Designing a nanobody against a Seven-in-absentia TRAF-like domain

This site on the TRAF-like domain of a seed plant Seven-in-absentia protein mixes greasy side chains with charged and polar ones, across strands, loops and a helix. A binder must cover the nonpolar patches without stranding their polar neighbours.

Target sequence: MCKAIDWHCLPFSISQHDQVFNCFGRQFCLHFETFLLGTSPVYMAFLRFMGTEDEAREYSYSLEVGGNGRKLTWQGVPRSIQDSHQKVRDSQDGLIIHRNLALFFSGGERQELKLKVSGRIWKEQ

Starting nanobody: DVQLVESGGGLVQPGGSLRLSCAASESNIGLYYFAWYRQGPGEQRELVAVIFTGDTAAYADSVKGRFTISRDNAKNMVYLLMSNLRPEDTAVYYCNRDGEEPWGQGTQVTVSS

Modelled complex:
């Protein structure tokens, strides 16, 4: 079982942060990316699996982010690293955090956003 | 679309080493993740190694500890250093960007029994 770590995002700058976790004898990559969804800047946190899509379906994960009395939670199935990265982003298969909500979690007055994303990985039984 | 050209394959004895290279036609390769796949005779293509943006890497269990993926962003090159090669590593090796087409032609690695 893996626990997420504390992440930092710079305001409005393009930022990508990937972390590899070893769980259940397998490898998972947690991605944190920023991009425009239409005209809205968003952050996306999502988990990819080092293996096939069929193997990935054996797992579930959750991510949460919060601050100032609010929390956003996502739960899903990790996508195989073999799937198109662009397809995964376009499907929005992950924790989507609009920039205004990220600012709210961070206290609203900072130029530098500070987000703490935590999560869990488990096998479905 | 990026063009990917693999090279560095060949015939090697068990226990030997090879370094595969992947030349990308576009600059800025550090913005993408790259992977090496391999396909043996009559087998499906399998993921061997991946290098993410920021140079974090992940490996299939069958090659962990023996293979190292790396890249040189200035030269637009991705590498796979293969050590302690075994006959079961015999395959055509392919470089890939972001899990998307197009695939290169691949480079053959043959580990003699």
């Amino acid at each position: 079982m893996c626990k997420a770590i504390d992440w930092h995002c710079l305001p409005f700058s393009i930022s990508q942060h990937d972390q590899v976790f070893n769980c259940f004898g397998r490898q998972f990559c947690l991605h944190f990316e920023t991009f425009l969804l239409g005209t809205s800047p968003v952050y996306m946190a999502f988990l990819r699996f080092m293996g096939t899509e069929d193997e990935a379906r054996e797992y579930s994960y959750s991510l949460e982010v919060g601050g100032n009395g609010r929390k956003l939670t996502w739960q899903g199935v990790p996508r195989s690293i073999q799937d198109s990265h662009q397809k995964v982003r376009d499907s929005q298969d992950g924790l989507i955090i609009h920039r205004n909500l990220a600012l709210f979690f961070s206290g609203g007055e900072r130029q530098e956003l500070k987000l703490k994303v935590s999560g869990r990985i488990w096998k479905e039984q | 679309d990026v063009q990917l050209v693999e090279s560095g394959g060949g015939l090697v004895q068990p226990g030997g080493s090879l370094r595969l290279s992947c030349a990308a036609s576009e600059s800025n390769i550090g913005l993408y993740y790259f992977a090496w796949y391999r396909q043996g005779p009559g087998e499906q293509r399998e993921l061997v190694a991946v290098i993410f943006t920021g140079d974090t890497a992940a490996y299939a269990d069958s090659v962990k500890g023996r293979f190292t993926i790396s890249r040189d962003n200035a030269k637009n090159m991705v590498y796979l250093l293969m050590s302690n090669l075994r006959p079961e590593d015999t395959a055509v090796y392919y470089c890939n960007r972001d899990g998307e087409e197009p695939w290169g032609q691949g480079t053959q690695v043959t580990v003699s029994s």

Every structure and every effect on binding here is computed, not measured. Numbering runs sequentially along each chain, not by an antibody scheme. All mutations are in the nanobody, whose binding loops are CDR1, CDR2 and CDR3. Each mutant is built from, and compared with, the best design so far, called the reference.

1. Q: This mutant combines p.Leu31Phe (CDR1), p.Ala57Tyr and p.Tyr59Phe (CDR2), and p.Gly99Val (CDR3). Tyr59's backbone hydrogen-bonds to target Gln27, while the other three only graze the target. Does the mutant hold on more tightly? A: Seemingly not; its predicted grip loosens, and no reliable pose emerges. Added bulk may crowd the interface, but no single mutation can be blamed.

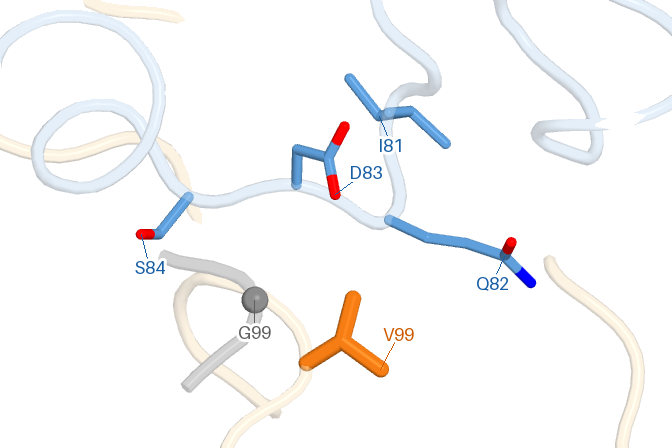
The site of p.Gly99Val by target Ile81, Gln82, Asp83 and Ser84, with the old side chain gray, the new one orange and target residues blue. Each close-up shows one of several predicted models, with close polar atoms joined by dashes; the text goes by what most predictions agree on, which may be fewer bonds.

2. Q: Phe52 in CDR2 rests against target Asp18, Val20, Cys29, His31 and Ile81. What is the expected effect of p.Phe52His? A: It is expected to diminish binding, and the model cannot place the mutant with confidence. A smaller, more polar ring probably suits this partly greasy patch less well.

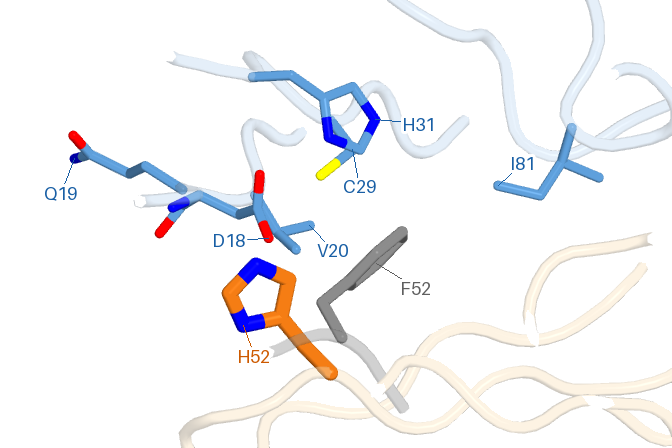
The mutation p.Phe52His among target Asp18, Val20, Cys29, His31 and Ile81.

3. Q: Consider p.Phe52Pro, p.Ala58Leu, p.Tyr59Leu and p.Asp98Trp. Besides the Phe52 and Tyr59 contacts above, Ala58 (CDR2) touches target Met50, and Asp98 (CDR3) lies against target His85, bonding backbone to backbone. Is affinity likely to rise or fall? A: It is predicted to fall, with no dependable pose. Losing the ring at 52 is one plausible cause among several.

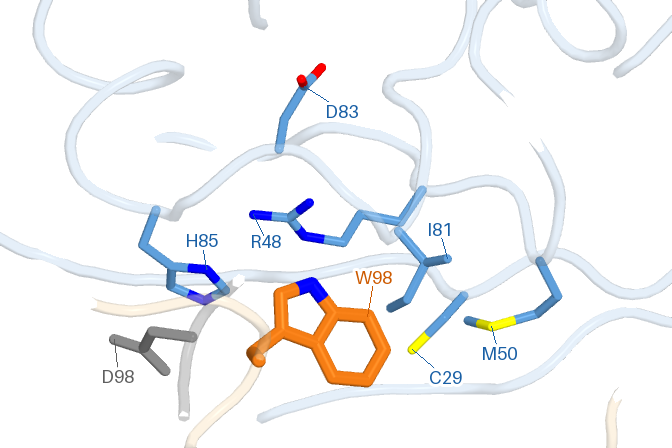
The mutation p.Asp98Trp with target Arg48, Met50, Ile81 and His85.

4. Q: Leu31 only brushes target Gln16. Is the p.Leu31His mutant a stronger binder than the reference? A: No, it is predicted to be about equivalent, and the reference stays. The new histidine also just skims Gln16, so this position probably contributes little.

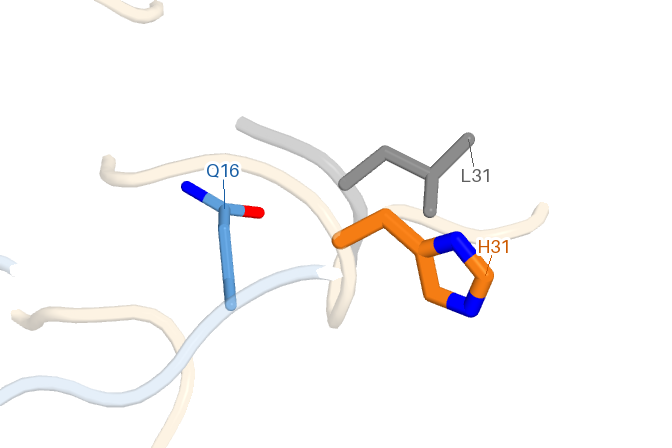
The mutation p.Leu31His beside target Gln16.

5. Q: Asp98 meets target His85 through packing and a backbone hydrogen bond. Does p.Asp98Gly leave binding increased, decreased or unchanged? A: Decreased, by prediction, and the pose becomes uncertain. Glycine can still form backbone bonds, so the missing side chain or a floppier loop may be responsible.

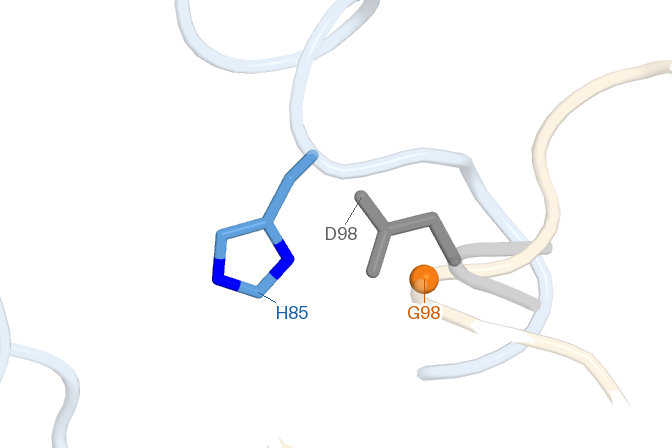
The mutation p.Asp98Gly beside target His85.

6. Q: Does p.Asp98Tyr, which puts an aromatic ring in place of the acid touching target His85, tighten the hold? A: Seemingly not; the modelled grip loosens, without a trustworthy pose. Since both removing and enlarging the side chain fare poorly, its negative charge may matter.

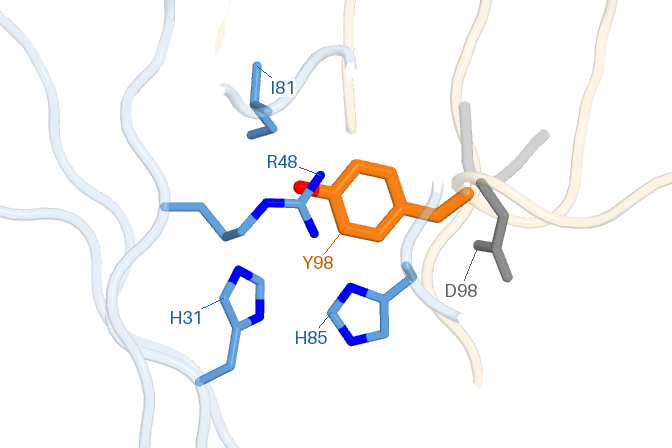
The mutation p.Asp98Tyr with target His31, Arg48, Ile81 and His85.

7. Q: Tyr33 in CDR1 hydrogen-bonds to target Arg48 and the Ile81 backbone, and leans on Ile81 and His85. Thr56 (CDR2), Ala58 and Asp98 touch target Val20, Met50 and His85, respectively. What is expected of p.Tyr33Leu, p.Thr56His, p.Ala58Val and p.Asp98Thr together? A: They are expected to diminish binding, and no firm pose results. Leucine cannot replace the tyrosine's side-chain hydrogen bonding, though the acid at 98 is lost too.

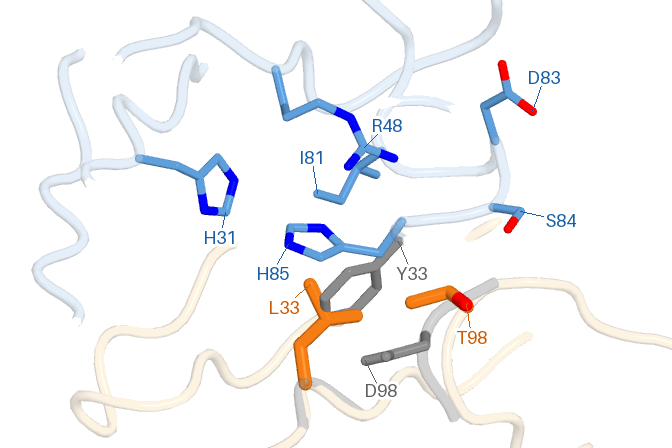
The mutations p.Asp98Thr and p.Tyr33Leu, laid onto the earlier design's pose, near target Arg48, Ile81 and His85.

8. Q: Phe52 covers target Asp18, Val20, Cys29, His31 and Ile81. Is p.Phe52Trp likely to gain or lose affinity? A: It is predicted to gain, and becomes the reference. Trp52 keeps Cys29, His31 and Ile81 and reaches Arg48, giving up Asp18 and Val20. Binder Val50 now meets target Ile81, while binder Leu47 leaves target Gln82. A broad, largely nonpolar ring apparently suits this patch.

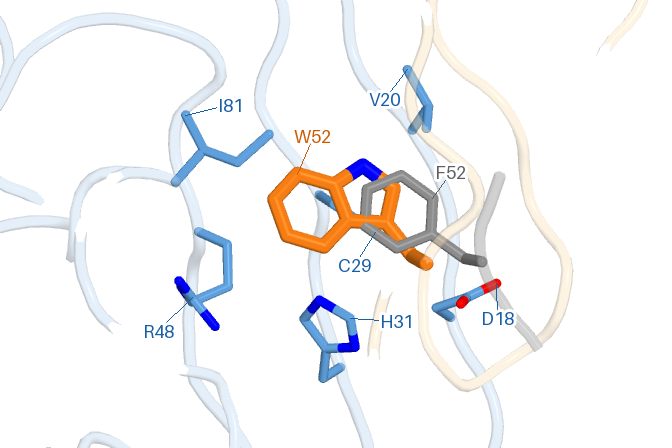
The mutation p.Phe52Trp among target Val20, Cys29, His31, Arg48 and Ile81.

9. Q: Asp98 now sits against target Ser84 and His85 and hydrogen-bonds to the His85 backbone. Is p.Asp98His a stronger binder? A: No, it is predicted to be far weaker, with no settled pose. A mostly neutral ring seems to be another poor substitute for the acid.

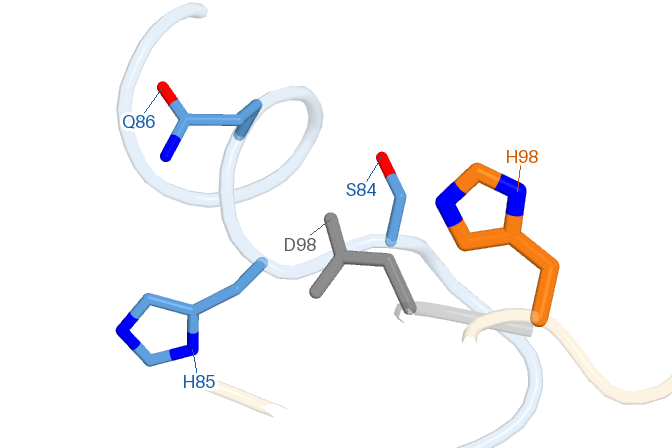
The mutation p.Asp98His, laid onto the earlier design's pose, by target Ser84, His85 and Gln86.

10. Q: Take p.Leu31Arg, p.Thr56Ile, p.Ala57Pro and p.Asp98Glu. Leu31 grazes target Gln86, and Ala57 grazes target Val20. Thr56 touches Val20 and hydrogen-bonds to target Asp18, while Asp98 contacts target Ser84 and His85. Is binding increased, decreased or unchanged? A: Increased, by prediction, so all four enter the reference. Arg31 makes no lasting contact, Ile56 keeps Val20 but drops the Asp18 bonds, Pro57's backbone bonds to target Gln27, and Glu98 holds His85 by packing and a backbone bond. Binder Tyr33 adds packing on target His31 and a bond to His85, losing its bond to Ile81. A greasier partner for Val20, a stiffer CDR2 and a longer acid could each help, but none is tested alone.

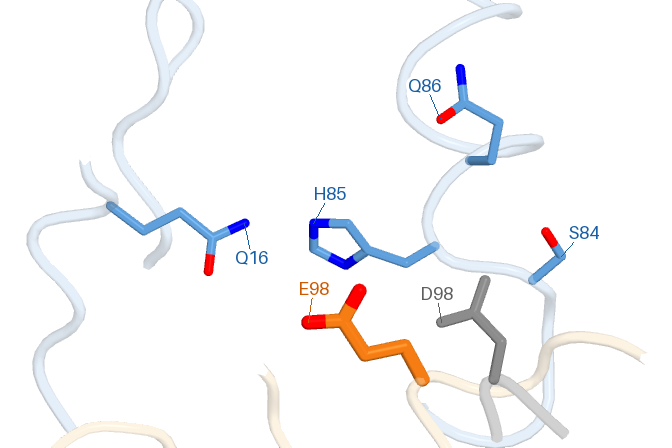
The mutation p.Asp98Glu with target Gln16, Ser84, His85 and Gln86.

11. Q: This mutant carries p.Thr53Ser, p.Pro57Gln, p.Tyr59Phe and p.Glu100Gln. Thr53 (CDR2) hydrogen-bonds to target Asp18, Pro57 bonds to target Gln27, and Tyr59 skims target Met50. Glu100 (CDR3) bonds to target Ser84 and the His85 and Gln86 backbones. Does the mutant hold on more tightly? A: Seemingly not; its predicted grip loosens sharply, leaving no credible pose. Three substitutions are chemically mild, yet losing a methyl, a hydroxyl, a charge and proline's rigidity together may be too much.

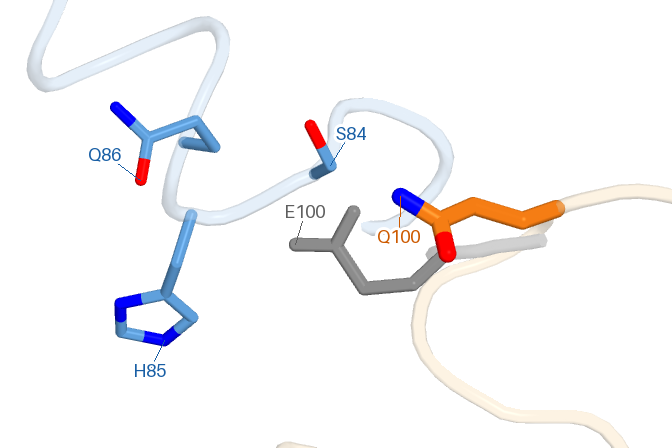
The mutation p.Glu100Gln beside target Ser84, His85 and Gln86.

12. Q: Ala58 nestles against target Gln27 and Met50. What is the expected effect of p.Ala58Tyr? A: It is expected to diminish binding greatly, and the model finds no convincing placement. A space that fits a methyl group probably cannot take a ring, consistent with the earlier mutants bearing leucine or valine here.

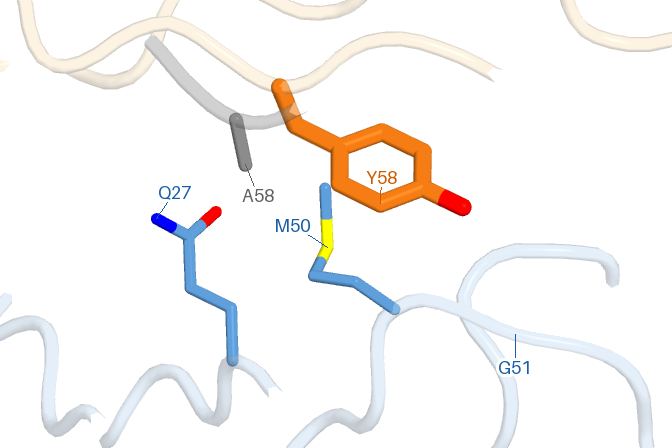
The mutation p.Ala58Tyr with target Gln27, Met50 and Gly51.

13. Q: Thr53 touches and hydrogen-bonds to target Asp18, and Ile56 lies on target Val20. Are p.Thr53His and p.Ile56Ala together likely to gain or lose affinity? A: A large loss is predicted, with the pose unresolved. Histidine may fit poorly where the small hydroxyl sits, and alanine would cover less of Val20; either could be responsible.

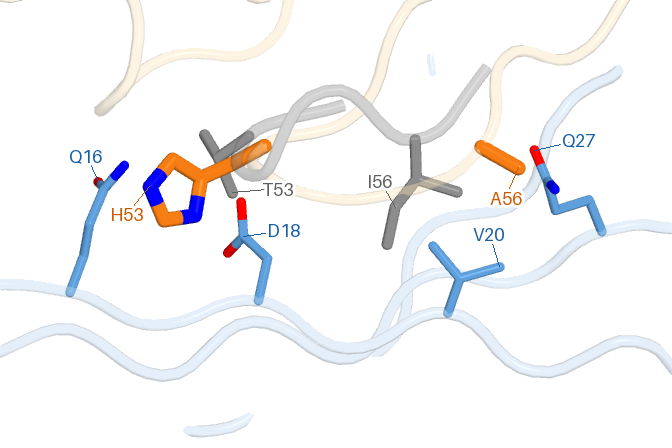
The mutations p.Thr53His and p.Ile56Ala near target Gln16, Asp18, Val20 and Gln27.

14. Q: Consider p.Tyr33Asp, p.Pro57Ala, p.Ala58Trp and p.Glu98Leu. Tyr33 contacts target His31, Arg48, Ile81 and His85, Pro57 and Ala58 meet target Gln27, Ala58 also touches Met50, and Glu98 holds His85. Is this a stronger binder? A: No, it is predicted to be far weaker and lacks a reliable pose. Removing the ring at 33, crowding 58 and losing the acid at 98 are all plausible causes.

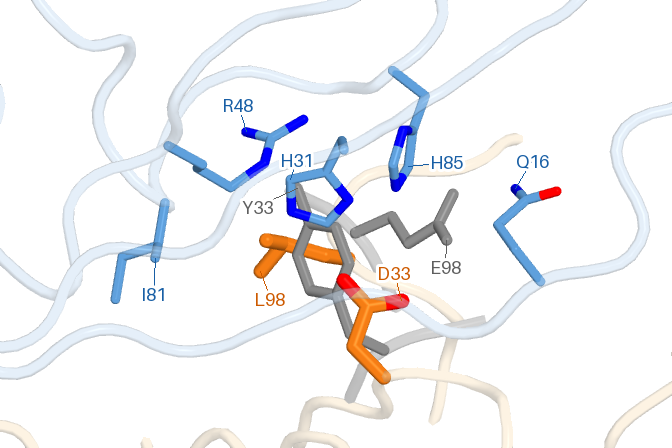
The mutations p.Tyr33Asp and p.Glu98Leu near target His31, Arg48, Ile81 and His85.

15. Q: Trp52 now covers target Val20, Cys29, His31 and Ile81 and hydrogen-bonds to Gln27, while Tyr59 skims target Met50. With p.Trp52Phe and p.Tyr59Thr, is binding increased, decreased or unchanged? A: Increased, by prediction, and this mutant becomes the reference. The pose shifts: Phe52 covers those four residues plus Asp18, and Thr59's backbone bonds to Gln27. Binder Tyr33 trades its bonds to target Arg48 and His85 for contacts with Gln16 and Asp18, and binder Tyr37 leaves target Gln82. Since tryptophan outdoes phenylalanine in mutant 8, the better ring probably depends on its neighbours, or the gain comes from Thr59.

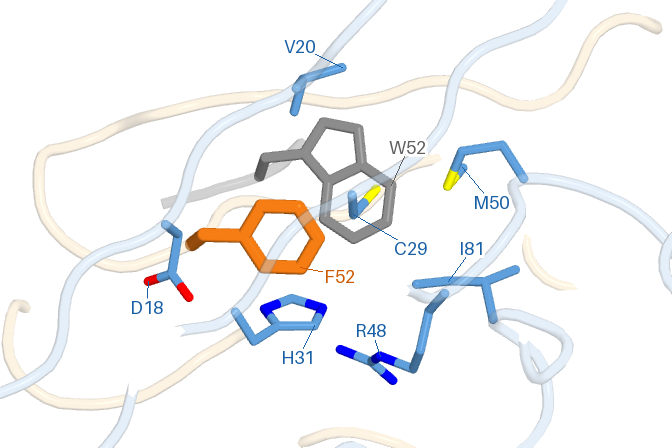
The mutation p.Trp52Phe among target Asp18, Val20, Cys29, His31 and Ile81.

16. Q: Val50 in CDR2 rests on target Met50 and Ile81, and Thr59's backbone bonds to target Gln27. Do p.Val50Thr and p.Thr59Leu tighten the hold? A: Seemingly not; the modelled grip loosens. Thr50 keeps Met50 but loses Ile81, Leu59 keeps the backbone bond, and binder Lys64 now touches Gln27. A hydroxyl between two greasy residues is the likelier cost, though it is not isolated.

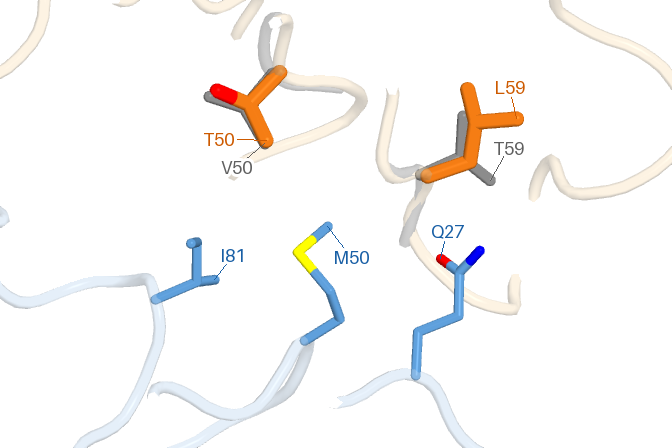
The mutations p.Val50Thr and p.Thr59Leu with target Gln27, Met50 and Ile81.

17. Q: Tyr33 now hydrogen-bonds to target Gln16, Asp18 and His31 and leans on His85. Thr53 touches Gln16 and bonds to Asp18. What is expected of p.Tyr33Leu with p.Thr53Tyr? A: They are expected to diminish binding greatly, and no dependable pose remains. Both mutations probably disrupt the polar network around Asp18, one by removing a hydroxyl and the other by displacing one.

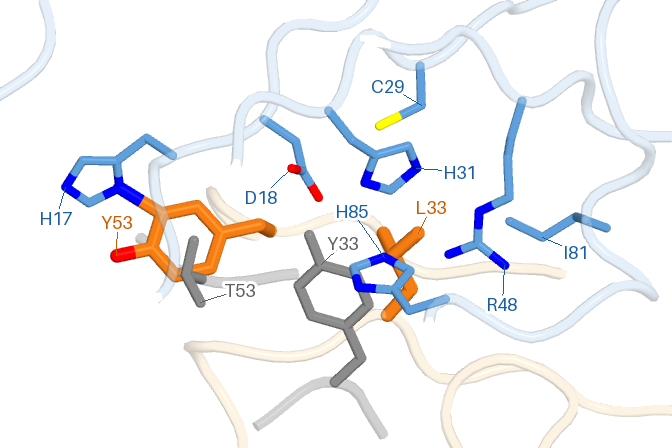
The mutations p.Tyr33Leu and p.Thr53Tyr near target Asp18, His31, Arg48 and His85.

18. Q: Thr53 contacts target Gln16 and Asp18, and Ile56 covers target Val20. Are p.Thr53Arg and p.Ile56Tyr together likely to gain or lose affinity? A: They are predicted to lose a great deal. Arg53 bonds to Gln16 and forms salt bridges with target Asp18 and Glu33, but the pose shifts, Tyr56 hardly reaches Val20, and binder Tyr33 stops packing on Gln16. The new salt bridges apparently fail to repay the lost fit.

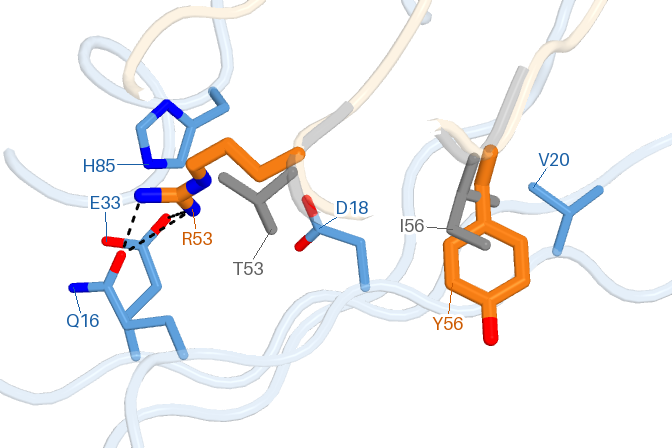
The mutations p.Thr53Arg and p.Ile56Tyr near target Gln16, Asp18, Val20 and Glu33.

The best design is mutant 15, which has a confidently modelled interface and is predicted to bind far better than the start. It carries p.Leu31Arg, p.Thr56Ile, p.Ala57Pro, p.Tyr59Thr and p.Asp98Glu, with phenylalanine restored at 52.

Final nanobody: DVQLVESGGGLVQPGGSLRLSCAASESNIGRYYFAWYRQGPGEQRELVAVIFTGDIPATADSVKGRFTISRDNAKNMVYLLMSNLRPEDTAVYYCNREGEEPWGQGTQVTVSS

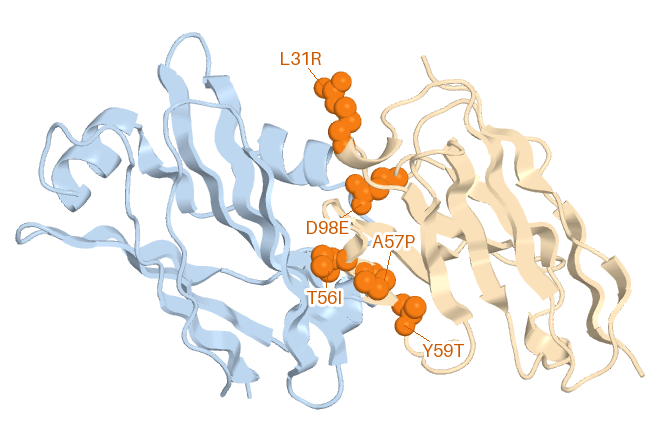
The whole final complex, with the target pale blue, the binder pale orange and side chains that differ from the start as orange spheres.

For this target, the predictions favor a nonpolar core: phenylalanine or tryptophan at binder position 52 over target Val20, Cys29, His31 and Ile81, with binder Leu47, Val50 and Ile56 covering target Ile81, Met50 and Val20, and a small Ala58 against Met50. Around it they favor binder Tyr33 and Thr53 bonding to target Asp18, and a backbone bond from the 57 to 59 stretch to target Gln27. They also favor an acid at 98: in the final model, binder Glu98 bonds to target His85 and pairs with Arg48, while framework Asp61 pairs with target Arg26. Position 31 appears tolerant.

The single mutations argue against histidine at 52, a ring at 58, and glycine or a ring at 98. Less certainly, because the evidence comes from combined mutations, the predictions disfavor replacing Tyr33, enlarging Thr53, making Val50 polar, or exchanging Ile56 for alanine or tyrosine.